An exposed tryptophan on a helix marks this site on a FadR family DNA-binding transcriptional regulator from Actinomycetes. Around it lie a second tryptophan, several small nonpolar side chains and a few charges. The binder is a nanobody (VHH). All structures and outcomes described here come from computation, and none was measured in the laboratory.

Target sequence: MTSPDPAAGGHLERSALGSRVTDLFRAQITDGAWPVGSKIPVEAELVAWSGAGRNTVREAIGSLVQAGLLRREQGRGTFVVSTSDVSASMSRRAASIPRREGLELRLVLDAAAARIAAGRRDEADVTTLLELVRARQEAWVSGDEAARVQADSALHLAVVRATHNTLLVEVYAGLLSVFEEVLVDDVASETDHLAQLHQDLVDAIVAQDGTGAADTMSALLQPMIDELG

Starting nanobody: QLQLQESGPGLVKPSETLSLTCTVSGGPVLSGNYVFGWIRQPPGKGLEWIGHISHHGNIKYNPSLENRVTISVDTSKNQFSLKLSSVTAADTAVYYCARSDPPSVKPEHRGQGTLVTVSS

The two are predicted to dock like this:
Amino acid sequence: MTSPDPAAGGHLERSALGSRVTDLFRAQITDGAWPVGSKIPVEAELVAWSGAGRNTVREAIGSLVQAGLLRREQGRGTFVVSTSDVSASMSRRAASIPRREGLELRLVLDAAAARIAAGRRDEADVTTLLELVRARQEAWVSGDEAARVQADSALHLAVVRATHNTLLVEVYAGLLSVFEEVLVDDVASETDHLAQLHQDLVDAIVAQDGTGAADTMSALLQPMIDELG
Amino acid sequence: QLQLQESGPGLVKPSETLSLTCTVSGGPVLSGNYVFGWIRQPPGKGLEWIGHISHHGNIKYNPSLENRVTISVDTSKNQFSLKLSSVTAADTAVYYCARSDPPSVKPEHRGQGTLVTVSS
Repeated sequence: MTSPDPAAGGHLERSALGSRVTDLFRAQITDGAWPVGSKIPVEAELVAWSGAGRNTVREAIGSLVQAGLLRREQGRGTFVVSTSDVSASMSRRAASIPRREGLELRLVLDAAAARIAAGRRDEADVTTLLELVRARQEAWVSGDEAARVQADSALHLAVVRATHNTLLVEVYAGLLSVFEEVLVDDVASETDHLAQLHQDLVDAIVAQDGTGAADTMSALLQPMIDELG
Repeated sequence: QLQLQESGPGLVKPSETLSLTCTVSGGPVLSGNYVFGWIRQPPGKGLEWIGHISHHGNIKYNPSLENRVTISVDTSKNQFSLKLSSVTAADTAVYYCARSDPPSVKPEHRGQGTLVTVSS
């Protein structure tokens, strides 16, 4: 039983083999053998490698494209776009979320993440948070709205990473583009007060003040929600 | 410089377990971004991937063989091994240990190979 026999086993055996081939390819992505941005081996190489039939390999690749881990680029091959099907699922679900719901979700996640991060952050997290809050302040002074959104997102993602909860990071990362969209209209407004609140947030996390971090995050987001009133 | 050397018995009886060891020199088995594994070439046929060890130490198997295959690592000896249970004549092949350089799945570096014959 060392090689596939297309006549052996019938439909059930082929379905089980297809699932195993899909899992093998997914593992290459999640283990980092196929890094984000890389081109995966061509279909013929995957057939030769896996020992599975061409249709099985094609279906496995199609499944991973559908899951958002791979993207076909016509004439160029198939590329890894995400290592997390959780993050890809969140991004797809949230693509048209109403602004109020987006801000409310962000408040729930960011405030809880800030509290947890204050209790779990390490020295590398502190270094990163201090760098990113400074970069955010510089982007805000620049007046470039896209730079402001990107710097804000980087800081808040770093707060979530400081929780050291892998699933929370994956969920949050998948929602990030939605959170950026709901902020676009707000980034032209008050800068000094907003900058101080972001500094206060980082300071609370550095000081391991979970209640202070969560309260600061609520102070950042609750007024935006209230304005939708 | 990387060297891969297969060792183990060249003759195995049907229904028994085929057992091979790969000794790696020129770098640790669990290091860098390299993937180490086992391939085989039955007489008159192409190469067949058996399984591999990722640089994180995760072991994956060819789906068609996974019920009979065990790969293990001994980092203290810088070796990894193959056990293939319940062999038949169809398992007669030249067996190679190999290194792949991701994202490629091709065995870019491999040992000299060892013929294992399954016969009564």

Residues are numbered sequentially along each chain, without an antibody numbering scheme. In the starting model, the nanobody's CDR2 loop hydrogen-bonds to target D31 through H56 and N58, and rests K60 against target A27. In CDR3, P102 lies on target A33, P103 on W34 and V105 on P41 and W49, while K106 pairs with target E45. From the framework, P63 meets target R20, V21 and L24, and E66 forms a salt bridge with R20. The nanobody also has a W49 of its own, which touches target L24 and W49.

Each round makes one or more swaps in the current lead, the best design so far, and is judged against it.

Round 1 tries N58P, and computed binding goes down. Binder N58 in CDR2 forms a hydrogen bond with target D31. Proline has no donor to offer and also restricts the backbone, either of which could account for the loss. The variant cannot be placed reliably on the target, so its contacts are unknown.

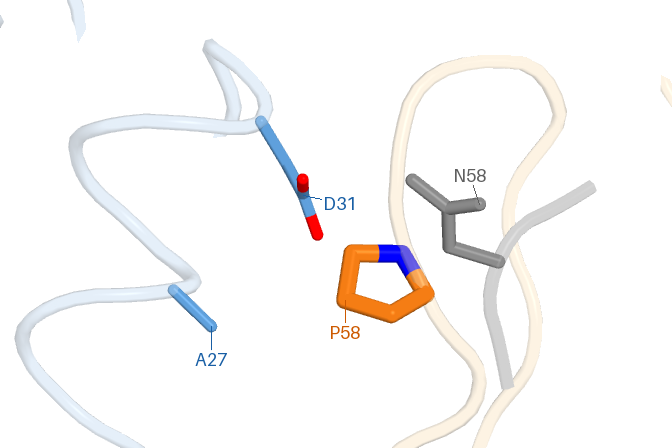
N58P overlaid on the earlier design's pose near target A27 and D31, with the old side chain in gray, the new one in orange and target residues in blue. In every panel, a dashed line is a polar contact in that particular model; some don't hold up in repeat predictions, and the text doesn't count them.

V105L, in round 2, is a predicted loss. The CDR3 valine sits against target P41 and W49, and with leucine there the model finds no convincing arrangement. Leucine is also nonpolar, but it is longer and branches farther from the backbone, which suggests that shape matters here as well as hydrophobicity.

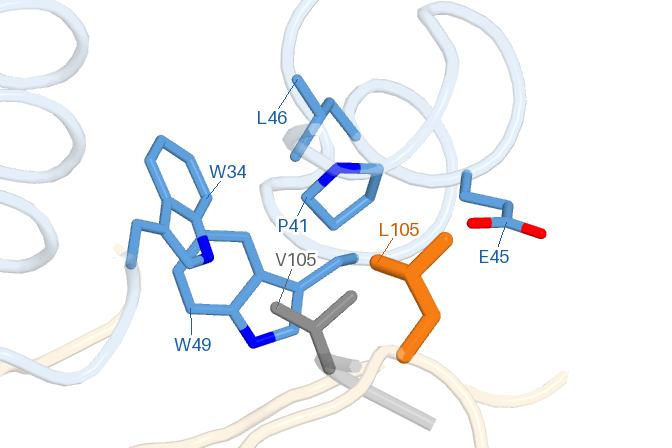
V105L laid onto the earlier pose, with target W34, P41, E45, L46 and W49.

In round 3, P103S ranks lower. Binder P103 lays its ring against target W34 and hydrogen-bonds to the same residue through its backbone. Serine could in principle keep that bond, but it gives up the ring's nonpolar surface and rigidity. This may loosen CDR3, although the variant's position is too uncertain to show it.

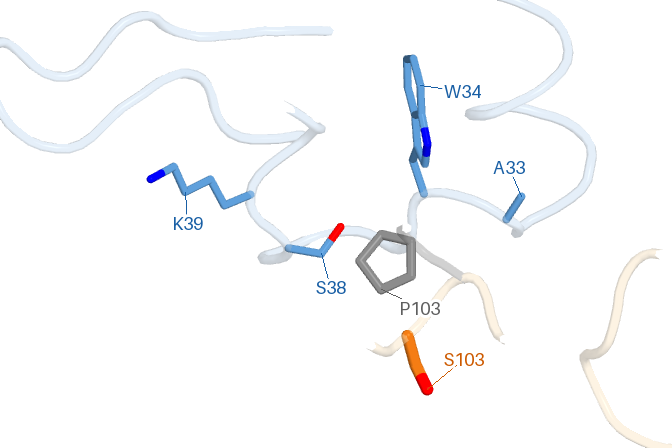
P103S superimposed on the earlier pose beside target A33, W34, S38 and K39.

Round 4 combines I59P/P102F/V105L, a set expected to reduce affinity. Binder I59 has no lasting contact with the target, P102 rests on target A33, and V105 on P41 and W49. No dependable complex emerges after the swaps. Since V105L is unfavorable alone, the result says little about the new proline in CDR2 or the phenylalanine in CDR3.

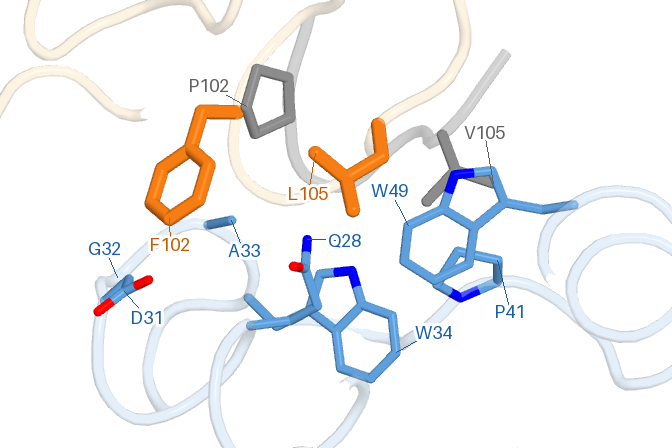
P102F and V105L on the earlier pose, among target Q28, D31, G32, A33, W34, P41 and W49.

With H56R in round 5, computed binding stays about level. Arginine makes the same kind of hydrogen bond to the backbone of target D31 as histidine does, and elsewhere binder H52 comes to rest on target W49. The added positive charge finds no salt bridge in this model, and the starting design remains the current lead.

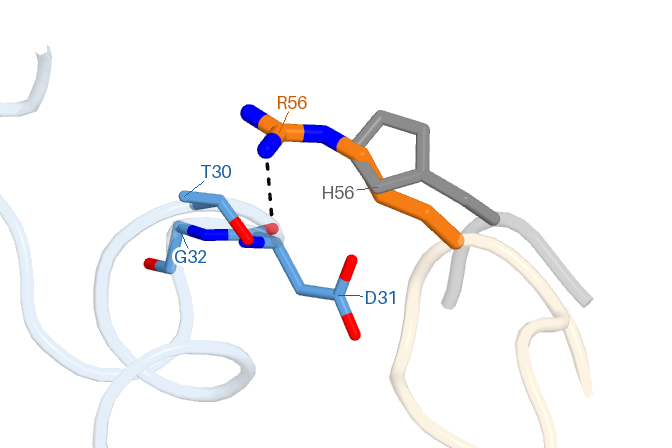
H56R next to target T30, D31 and G32.

Round 6 brings K106S and a predicted loss. The CDR3 lysine lies along target E45 and forms a salt bridge with it. Serine is short and uncharged, so it probably provides neither the packing nor the attraction, though the model gives no trustworthy view of its contacts.

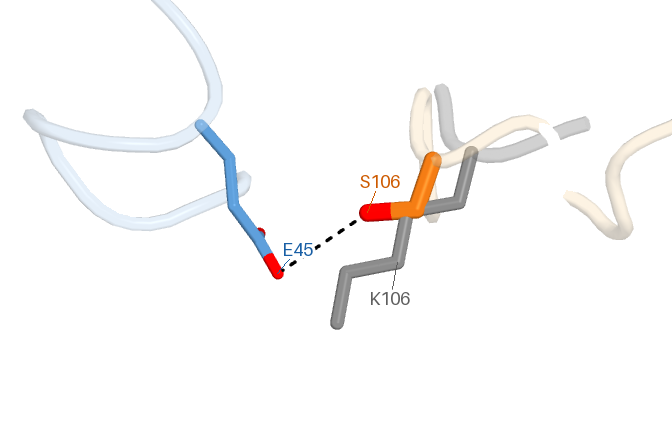
K106S and target E45.

H55Y/K60D/P102L ranks lower in round 7. Beforehand, binder H55 only grazes target D31, K60 leans on A27 and P102 on A33. Afterward, the binding mode is unresolved. An aspartate at position 60 would put a negative charge near target D31, making repulsion plausible, but the effects of the three swaps cannot be separated.

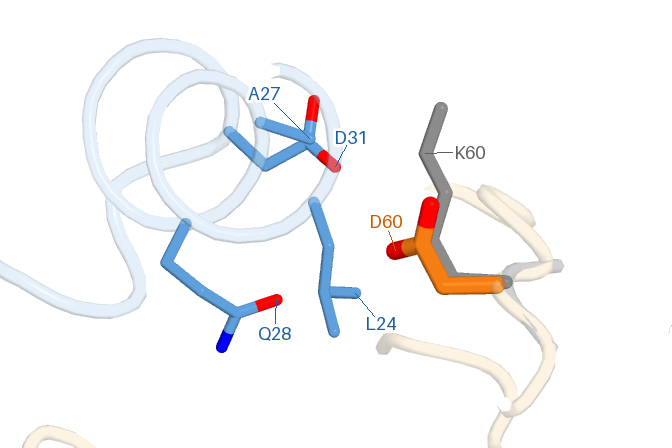
K60D overlaid on the earlier pose, facing target L24, A27, Q28 and D31.

Round 8 tests K60Y/P102F/V105L, and computed binding falls. The original residues touch target A27, A33, P41 and W49, and all three replacements are bulkier. The nanobody has no well-defined placement from which to read new contacts. V105L is again present and could be enough to explain the drop.

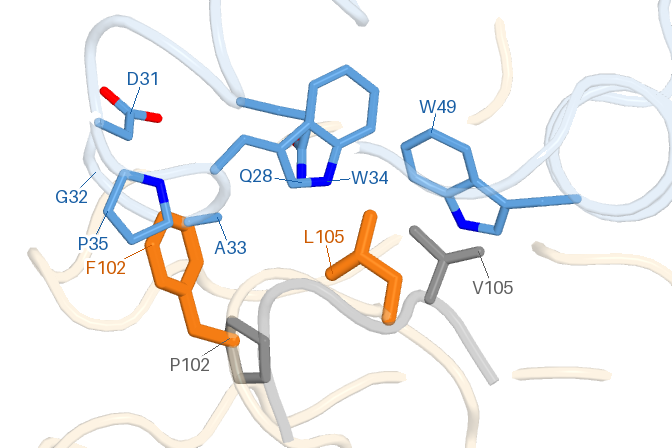
V105L and P102F laid onto the earlier pose, with target Q28, D31, G32, A33, W34, P35 and W49.

K60Y alone, in round 9, is a predicted gain. Tyrosine keeps the lysine's contact with target A27 and extends it to D31. Elsewhere, binder S54 gains a hydrogen bond to target D31, and binder H52 settles on target W49. A broad, rigid ring probably covers this helix better than a flexible lysine does. The variant becomes the current lead, and the loss in round 8 now points to the CDR3 swaps: a useful change can be hidden by its companions.

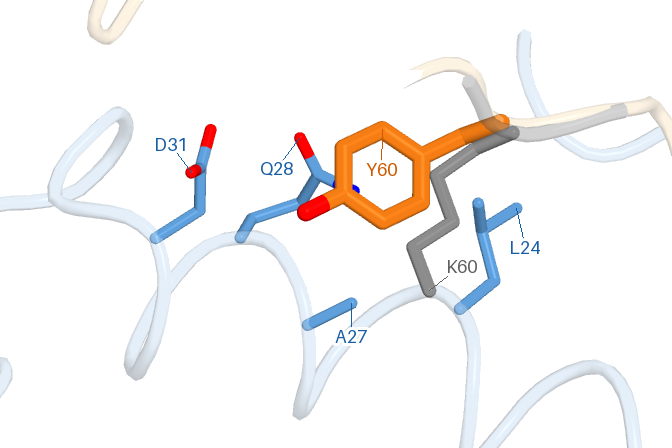
K60Y alongside target L24, A27, Q28 and D31.

Round 10 applies H56R to this new lead, where it is expected to enhance affinity. Binder H56 touches target D31 and hydrogen-bonds to its backbone, whereas R56 keeps the packing and forms a salt bridge with the acidic side chain. The same swap is neutral in round 5, and the backgrounds differ only at position 60, so Y60 may seat CDR2 where the charges can pair. The current lead now carries K60Y/H56R.

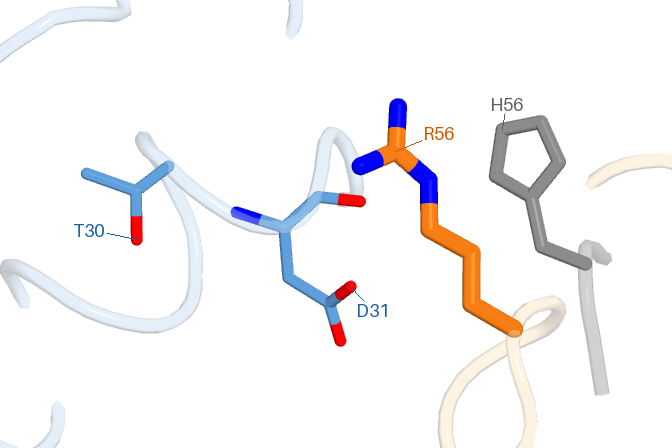
H56R with target T30 and D31.

In round 11, H55R/N58G/P103I sends computed binding sharply down. In the current lead, H55 lies against target G32, N58 both touches and hydrogen-bonds to D31, and P103 holds W34. The variant yields no credible docked structure. Disturbing CDR2 and CDR3 together may explain the size of the loss, consistent with rounds 1 and 3, but no single swap can be blamed.

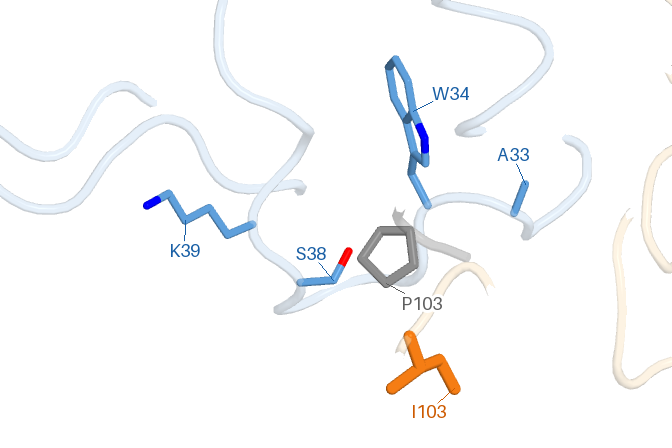
P103I superimposed on the earlier pose near target A33, W34, S38 and K39.

Y60N/P103S/V105L, in round 12, ranks far lower. Binder Y60 covers target A27 and D31 and by now also hydrogen-bonds to D31, while N60 touches only L24. S103 loses the proline's hold on target W34 and merely brushes I40, P41 and E45, with binder P102 taking over the backbone bond to W34. L105 still reaches target P41 and W49. The thinner packing in both loops is a likely cause, though each swap's share is unknown.

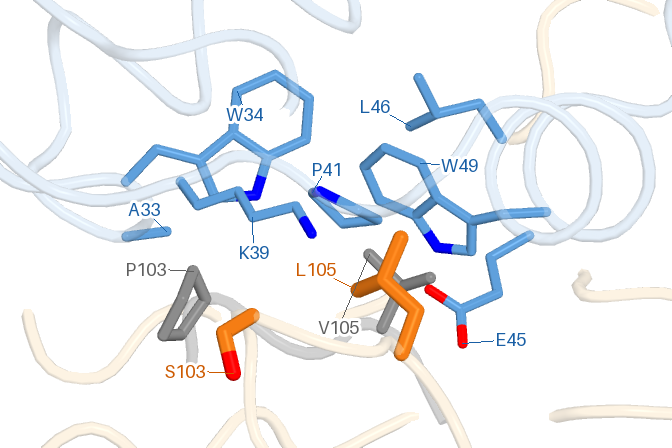
V105L and P103S among target A33, W34, K39, P41, E45, L46 and W49.

Round 13 introduces H55Q/D101E/P107F, and computed binding goes up. Q55 gives up the histidine's contact with target G32, and position 101 has no persistent partner as either acid. F107 reaches target W49, whereas the proline makes no stable contact. Added aromatic packing on the tryptophan is the most visible explanation, but no variant tests it alone. All three swaps pass into the current lead.

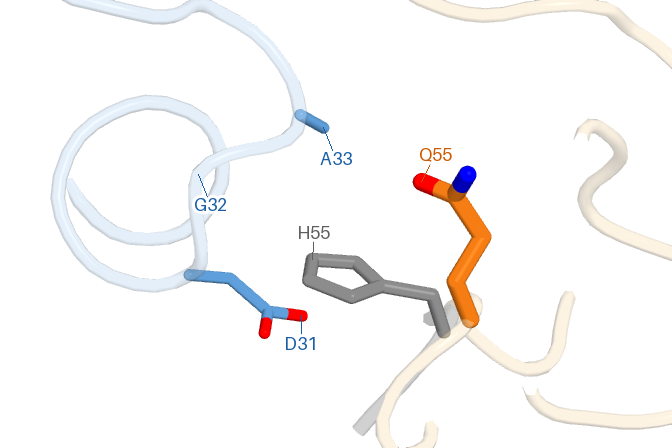
H55Q beside target D31, G32 and A33.

V105W gives a large predicted loss in round 14. Valine fits against target P41 and W49, whereas tryptophan lies on L24, Q28 and W34 and makes a backbone hydrogen bond with target W49. Binder H52 gains a bond to target Q28 and P102 moves from target A33 to P35, while P103 loses its backbone bond to W34. The large ring appears to push CDR3 out of position, so new contacts need not mean a better interface.

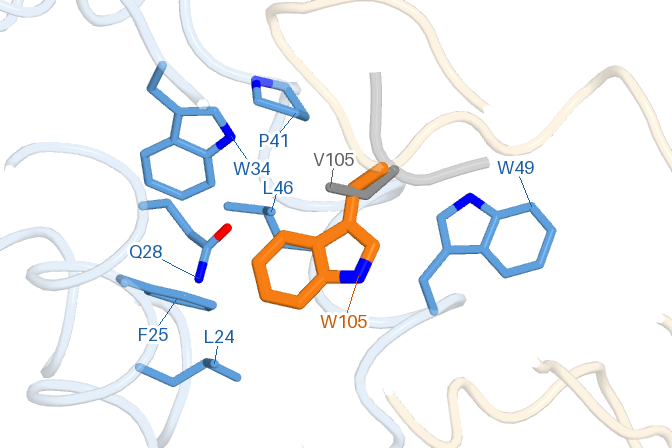
V105W with target L24, F25, Q28, W34, P41, L46 and W49.

Round 15 makes the swap Y60G, which is expected to reduce affinity. The tyrosine spans target L24, A27 and D31 and hydrogen-bonds to D31, and glycine keeps none of this. Binder S54 also trades its hydrogen bond to D31 for simple contact. A new bond from binder R56 to the backbone of target T30 apparently does not make up for the missing side chain.

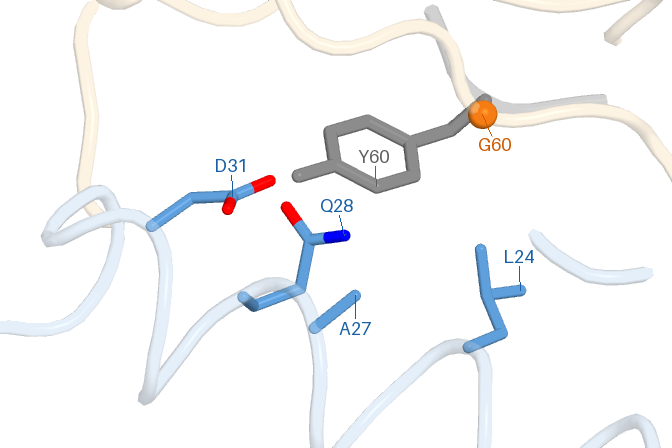
Y60G opposite target L24, A27, Q28 and D31.

With V105G in round 16, the design ranks much lower. Glycine removes the side chain that meets target P41 and W49 and makes the loop more flexible, and the model no longer settles on a binding mode. Together with the leucine and tryptophan results, this suggests a spot that needs filling but has little room to spare.

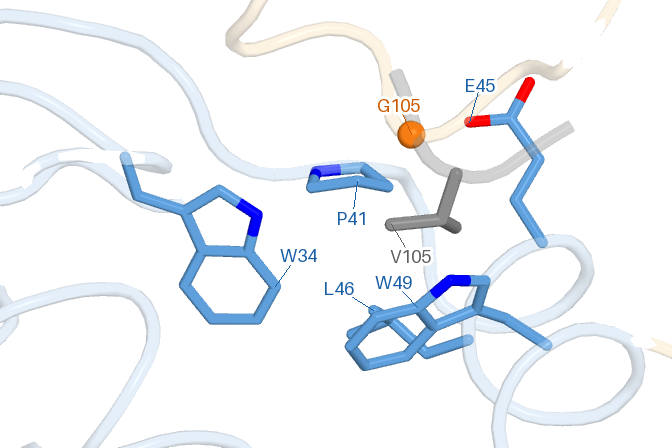
V105G near target W34, P41, E45, L46 and W49.

The best design of the series is the lead from round 13, which carries H55Q/H56R/K60Y/D101E/P107F. It ranks far higher than the start, and its interface is predicted with moderate confidence.

Final nanobody: QLQLQESGPGLVKPSETLSLTCTVSGGPVLSGNYVFGWIRQPPGKGLEWIGHISQRGNIYYNPSLENRVTISVDTSKNQFSLKLSSVTAADTAVYYCARSEPPSVKFEHRGQGTLVTVSS

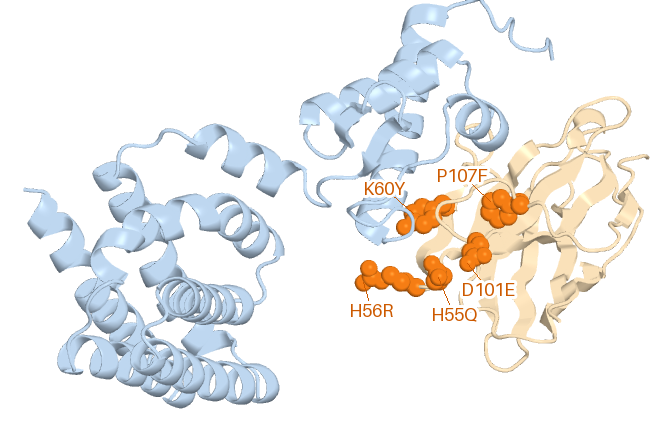
The whole final complex, with the target in pale blue, the binder in pale orange and the side chains that differ from the start as orange spheres.

Against this target, the predictions favor a binder that surrounds D31 with polar partners and covers both tryptophans with well-fitted nonpolar side chains. In CDR2, that means hydrogen bonds from S54 and N58, and a tyrosine at 60 that lies across target L24 and A27 while bonding to D31. Arginine is preferred at 56 once Y60 is present, although the final model shows it touching D31 without the salt bridge.

In CDR3, the models favor proline at 103 against target W34, a compact valine at 105 against P41 and W49, and a long, positive side chain at 106 for E45. Binder W49, H52 and F107 also gather on target W49, with F107 supported only as part of a combined swap. The framework contacts from P63 and E66 to target R20 persist but are untested. The changes to avoid, by these predictions, are proline at 58, stripping the ring from 60 or 103, serine in place of the lysine at 106, and making 105 either bulkier than valine or as small as glycine.